Thioredoxin poses a mixed chemical problem at this site: a binder has to cover hydrophobic side chains, largely on loops, while accommodating the backbone groups and charges among them. The structures and binding outcomes below all came from computer predictions, and none was measured.

Target sequence: MSKQIINATKENFETILNETEGLVLVDFWAEWCGPCKIIAPILEQAAEEGKVQVVKVDVDTEQEIAAKFGIRGIPTLMLFKKGIKVGTKIGALSKSNLDDFISENS

Starting minibinder, 76 residues: DYFSEEYIEYIIEKLKYELQELIKDGEIKDEDERDEIVLEKLKELKKKGFSEKTLRRIRYMLNYYYEEFIEYLEQQ

In silico complex, binder last:
Amino acid sequence: MSKQIINATKENFETILNETEGLVLVDFWAEWCGPCKIIAPILEQAAEEGKVQVVKVDVDTEQEIAAKFGIRGIPTLMLFKKGIKVGTKIGALSKSNLDDFISENS
Amino acid sequence: DYFSEEYIEYIIEKLKYELQELIKDGEIKDEDERDEIVLEKLKELKKKGFSEKTLRRIRYMLNYYYEEFIEYLEQQ
Repeated sequence: MSKQIINATKENFETILNETEGLVLVDFWAEWCGPCKIIAPILEQAAEEGKVQVVKVDVDTEQEIAAKFGIRGIPTLMLFKKGIKVGTKIGALSKSNLDDFISENS
Repeated sequence: DYFSEEYIEYIIEKLKYELQELIKDGEIKDEDERDEIVLEKLKELKKKGFSEKTLRRIRYMLNYYYEEFIEYLEQQ
């Protein structure tokens, strides 16, 4: 079952992490980030497959979230399970690399 | 910030290649040394009038390109 991509803010981010059943894939991104745009369709595909809940955090508008998680480069992907971070990957990924990232940390 | 998008991208590209050369020369061996060099470059750019928003953008992209280049070297 496909899942809608959520654009998180400081107001709902923790709730999303704590109340989502299953895996949450967080994408830290920005509008000016070319590599972020390259992975956007890959994230849409992952959301359509329904294996993870995709959550996007814009580092320009949500600087406090980015700081809390020590985000240094973007795009950065983080995988959460039951509210706990289980993996981090910096950089643009192929769909195959994303699938591996998800399966290895599931 | 009064710098054009085109100029900002040129600066990022220039600094990306400078970072890559430092890595190849053995002058950046880990993320701590990367952070020191990036901070030094950002201080220089701040003196030239780049806004804090643009400096954050440059920092994020340089850190991304560092990881990209390290991955490239691992595949050699």

In the starting model, the binder's third helix supplied most of the interface. Its Y60 lay against target W32, V59 and the stretch from I71 to I74, flanked by binder R57, M61 and Y64. From the second helix, E31 and D35 formed salt bridges with target R72. Every replacement below was made in the binder, on the best design so far (the current lead).

Round 1 tried R57Q/R59G/Y64D, which was predicted to be strongly affinity-reducing. Binder R57 had rested on target W32, R59 had grazed target I71 and R72, and Y64 had covered target P35, I74, P75 and G91. The variant could not be placed reliably. Putting a carboxylate on that largely nonpolar patch was plausibly costly, though the three effects could not be separated.

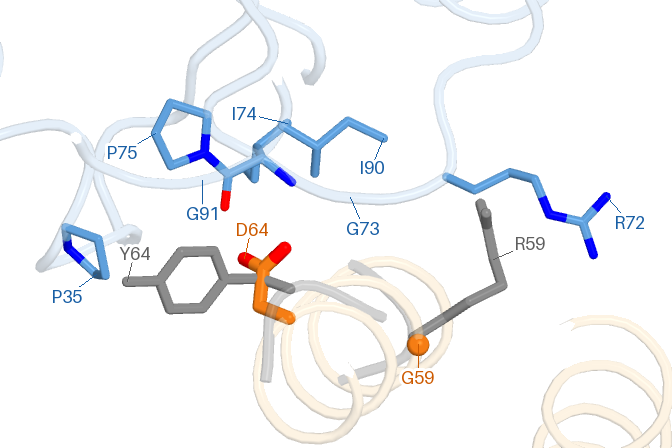
Y64D and R59G near target P35, I74, P75 and G91, with old side chains gray, new ones orange and target residues blue. In every panel, a dashed line is a polar contact in that particular model; the discussion ignores those that don't recur across predictions.

In round 2, R59M alone ranked far below the current lead for predicted binding. No dependable binding mode emerged. The arginine had only brushed target I71 and R72, so its contacts did not explain so large a loss.

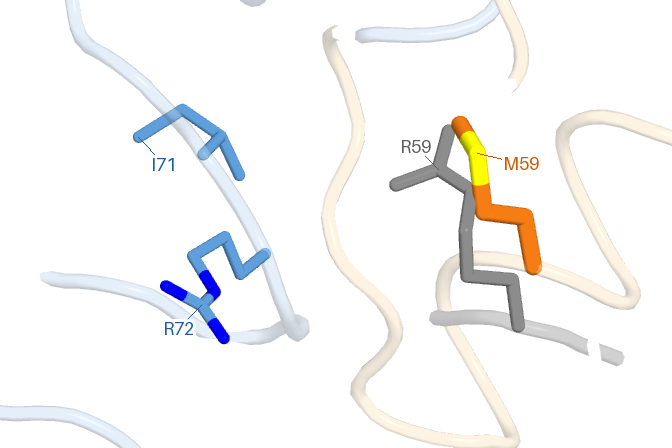
R59M beside target I71 and R72.

Round 3's R57I/Y60Q sharply decreased computed affinity. Binder R57 and Y60 had both touched target W32, with the tyrosine also spanning the loop around target R72. Glutamine offers no comparable flat surface, which may be why the model found no convincing complex, although R57I could have contributed.

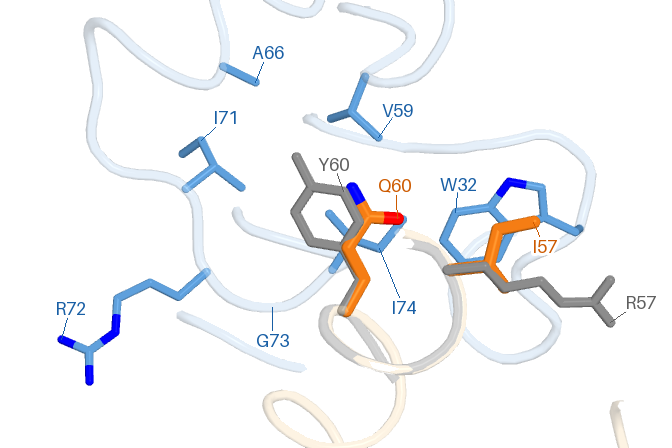
Y60Q and R57I overlaid on the earlier pose, with target W32, V59 and I71 to I74.

Round 4 brought K53R/N63L/Y64F, a strongly affinity-reducing change in the model. Binder K53 had made only marginal contact with target D60, whereas N63 had hydrogen-bonded to the backbone of target R72. Leucine cannot make that side-chain bond, and phenylalanine kept the ring of binder Y64 without its hydroxyl. With the variant's placement uncertain, no single cause could be identified.

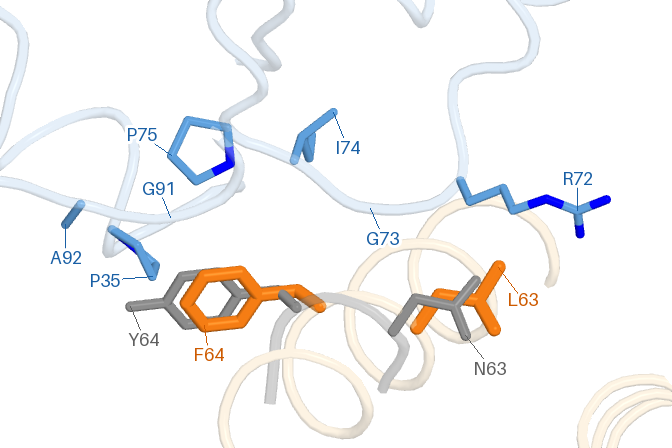
Y64F and N63L with target P35, R72, I74, P75 and G91.

Against the current lead, round 5's D35G/R57D/M61L ranked much lower for predicted binding. It removed an acid paired with target R72, reversed a charge beside target W32 and reshaped the side chain lying on target W32 and P35. Any of these might account for the lack of a credible docked structure.

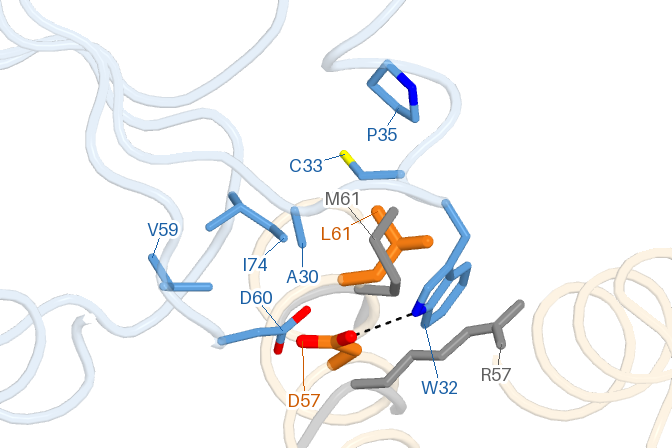
M61L and R57D near target W32, C33, P35 and D60.

In round 6, E5D/Y7E increased predicted affinity and became the current lead. Both positions sat in the binder's first helix, with no persistent target contact before or after. The added negative charge might have acted indirectly, but the contacts offered no explanation.

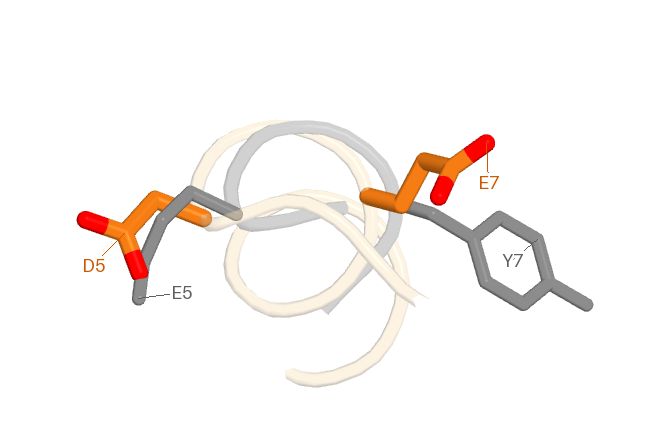
E5D and Y7E, with no target residue near enough to be drawn.

Round 7 tested E9M, which was computed to be affinity-reducing. This first-helix glutamate had lightly touched target W32, while methionine made no lasting contact. Extra hydrophobicity near the tryptophan therefore bought no new packing.

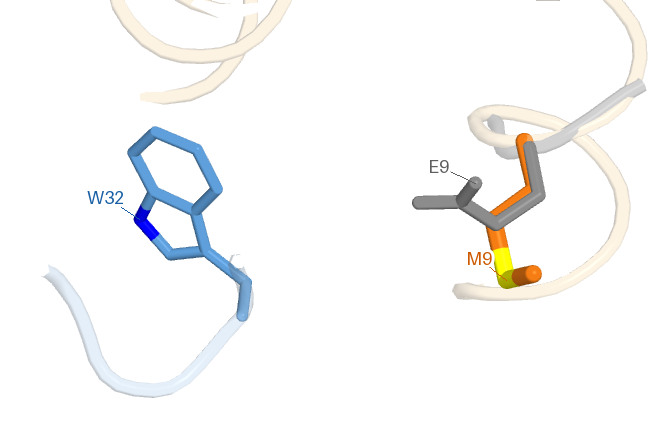
E9M near target W32.

Round 8's R56V ranked far lower than the current lead for modelled binding. From the third helix, arginine had formed a salt bridge with target D60 and leaned on target Q63. Valine kept neither contact, presumably because it is short and uncharged, and its branching is also less favorable in a helix.

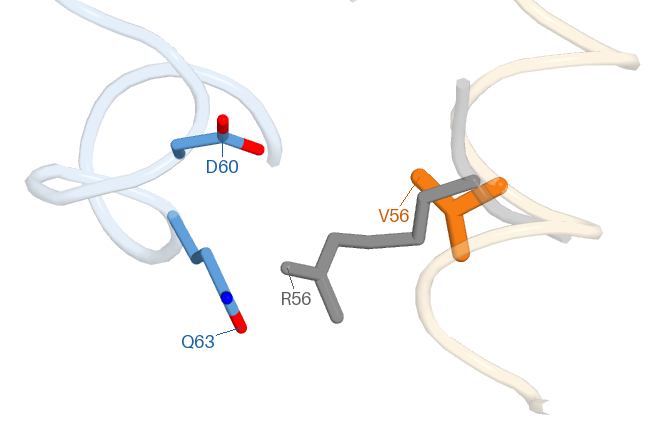
R56V with target D60 and Q63.

In round 9, L39D raised predicted affinity and was carried forward. Neither side chain at this second-helix position contacted the target consistently. An extra acid one turn from binder D35 may have improved the electrostatics around target R72, though no direct interaction showed this.

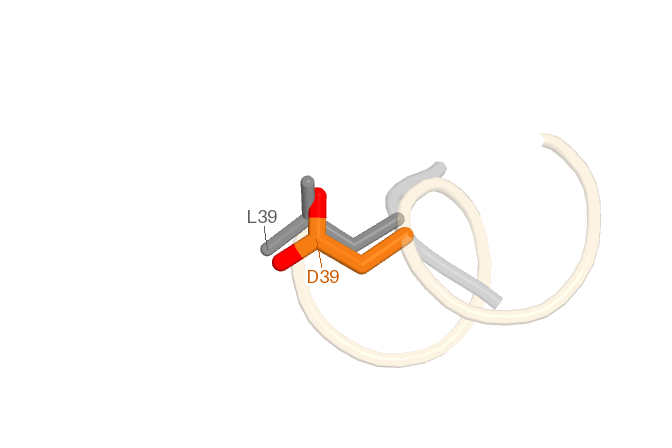
L39D, with no target residue within drawing range.

Round 10 tried E31M/Y60K, predicted to be a heavily affinity-reducing change. Binder E31 had paired with target R72, and Y60 had filled the middle of the interface. The variant gave no trustworthy pose. Losing an acid and a ring while adding positive charge near the target's arginine was probably a poor combination.

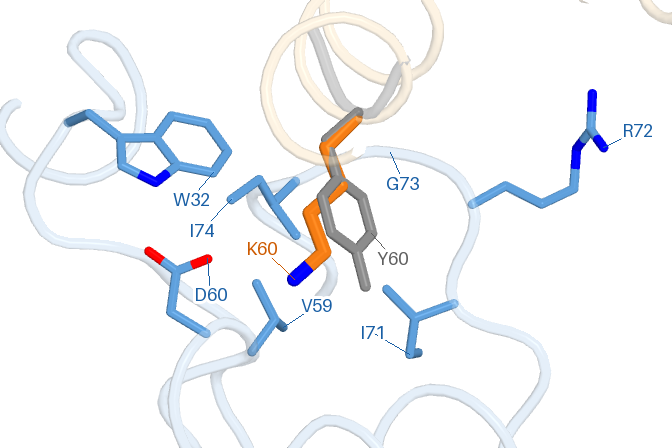
Y60K superimposed on the earlier pose, among target W32, V59, R72 and I74.

In round 11, E71K ranked below the current lead for computed binding. The glutamate, late in the third helix, had lacked a stable target contact, while lysine donated a hydrogen bond to the backbone of target I90. The contacts left the loss unexplained, and a new hydrogen bond was evidently no guarantee of improvement.

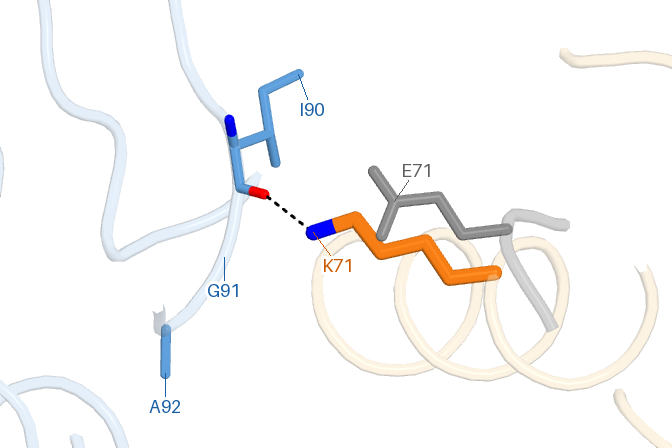
E71K beside target I90, G91 and A92.

Round 12 combined R59M/N63G/E71K, which increased predicted affinity and became the current lead. Binder M59 now lay against target R72, which the old arginine had only skimmed. Binder G63 gave up the asparagine's hydrogen bond, keeping faint contact with target R72 and G73, and K71 again reached the backbone of target I90.

The surroundings shifted too. Target R72 lost its salt bridge to binder E31, but gained one to binder D39 and packed against binder D35. Binder R56 lost its bridge to target D60, and binder M61 its contact with target C33. Since R59M and E71K had each scored poorly alone, context apparently mattered. Glycine may have made room for target R72 to settle differently, but N63G was never tested alone, and the lead had also changed since round 2.

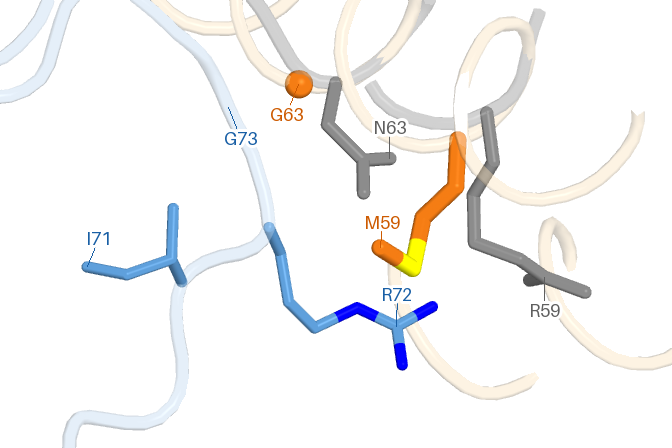
N63G and R59M with target I71, R72 and G73.

Round 13's R56Q/M61A was affinity-reducing in the prediction. Binder R56 had been hydrogen-bonding to and resting on target Q63, which glutamine scarcely reached. Binder M61 had covered target W32 and P35, whereas alanine only grazed the tryptophan. Both shorter side chains lost contact, so either could have been responsible.

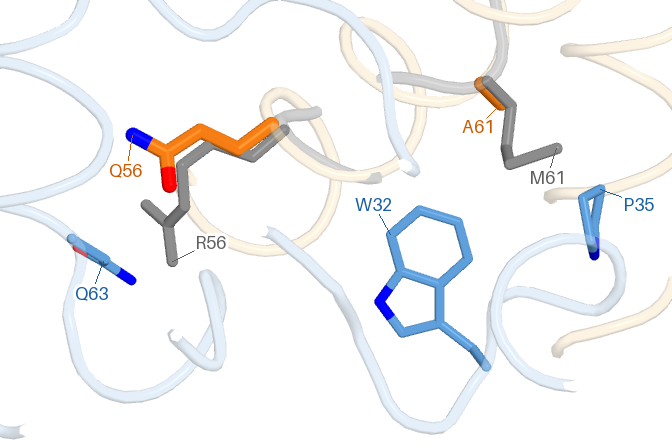
M61A and R56Q near target W32, P35 and Q63.

Compared with the current lead, round 14's D39Q/M59E ranked lower for expected binding. Glutamine lost the salt bridge to target R72, and glutamate, despite its complementary charge, touched that arginine less than methionine had. The bridges from binder E31 to target R72 and from binder R56 to target D60 returned, but apparently did not compensate.

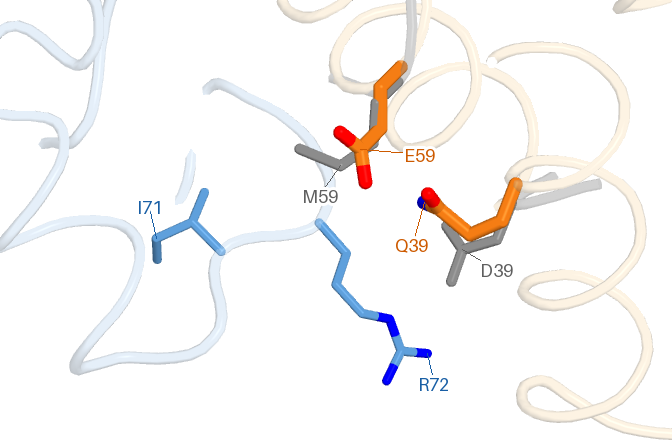
M59E and D39Q beside target I71 and R72.

In round 15, R57L decreased modelled affinity. Leucine still sat on target W32, but binder M61 lost its packing against target P35. Arginine may suit the tryptophan better because it can offer a cation–π interaction as well as a long aliphatic stem.

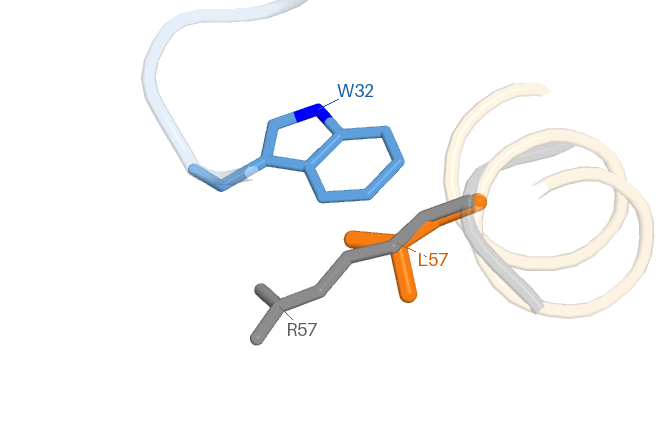
R57L against target W32.

Round 16 tested D39W/R57V, computed to be severely affinity-reducing. A bulky ring replaced the acid paired with target R72, and a short, branched side chain replaced the arginine on target W32. No reliable complex was obtained, perhaps because both parts of the site were disturbed at once.

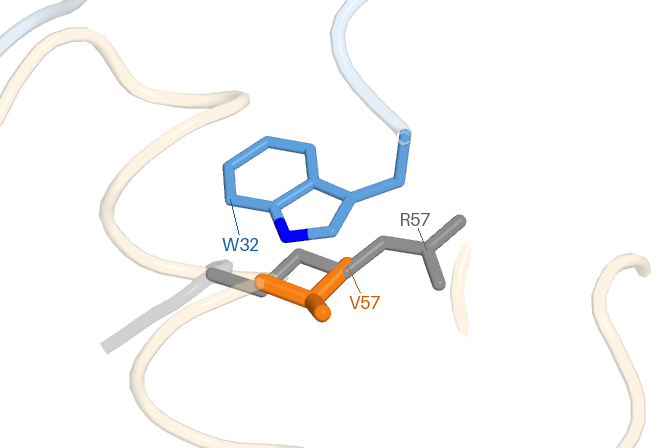
R57V laid onto the earlier pose, next to target W32.

Round 17's D35N/G63L ranked lower than the current lead for predicted binding. Binder N35 kept its packing on target R72 but exchanged the salt bridge for a hydrogen bond. Binder L63 also packed there, Y60 gained a backbone-to-backbone hydrogen bond with that arginine, and Y64 gained contact with target P75. Binder R34 no longer held its positive charge near target R72. The lost negative charge or the added bulk may have outweighed these apparent gains.

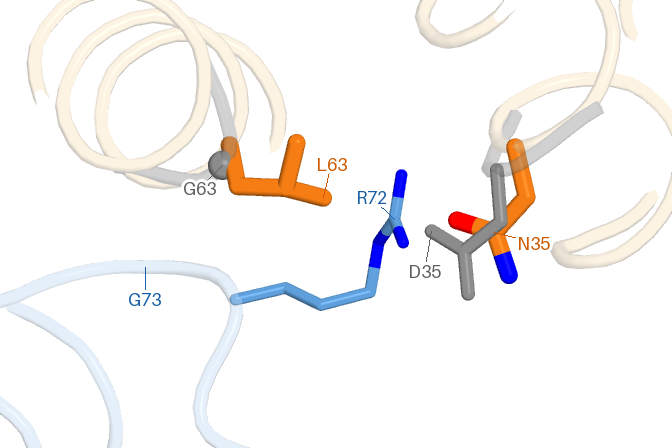
D35N and G63L with target R72 and G73.

The best design overall came from round 12. It carried E5D/Y7E/L39D/R59M/N63G/E71K, had a confidently modelled interface and ranked far above the start for predicted binding.

Final sequence: DYFSDEEIEYIIEKLKYELQELIKDGEIKDEDERDEIVDEKLKELKKKGFSEKTLRRIMYMLGYYYEEFIKYLEQQ

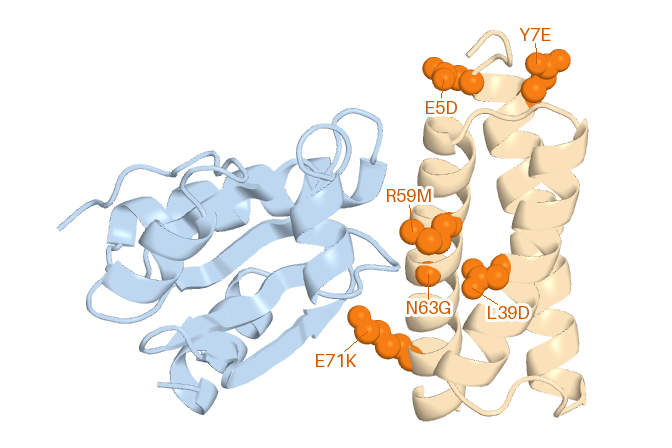
The final complex, with thioredoxin pale blue, the binder pale orange and side chains that differ from the start as orange spheres.

For this target, the predictions favored a helix presenting broad side chains: binder Y60 across target W32, V59 and I71 to I74, binder M61 on target W32 and P35, and binder Y64 on target P35 and G91. Those three were only replaced alongside other positions, so their individual importance was inferred. Single replacements supported arginine at binder 56, facing target D60 and Q63, and at binder 57, on target W32.

Around target R72, the preferred arrangement was acids at binder 35 and 39, with methionine at 59 and glycine at 63. The latter two were favored as a set with binder K71, which reached the backbone of target I90. The predictions argued against trading the central rings for polar or charged side chains, shortening binder R56 or R57, neutralizing the acids beside target R72, and judging a replacement only by the contacts it added.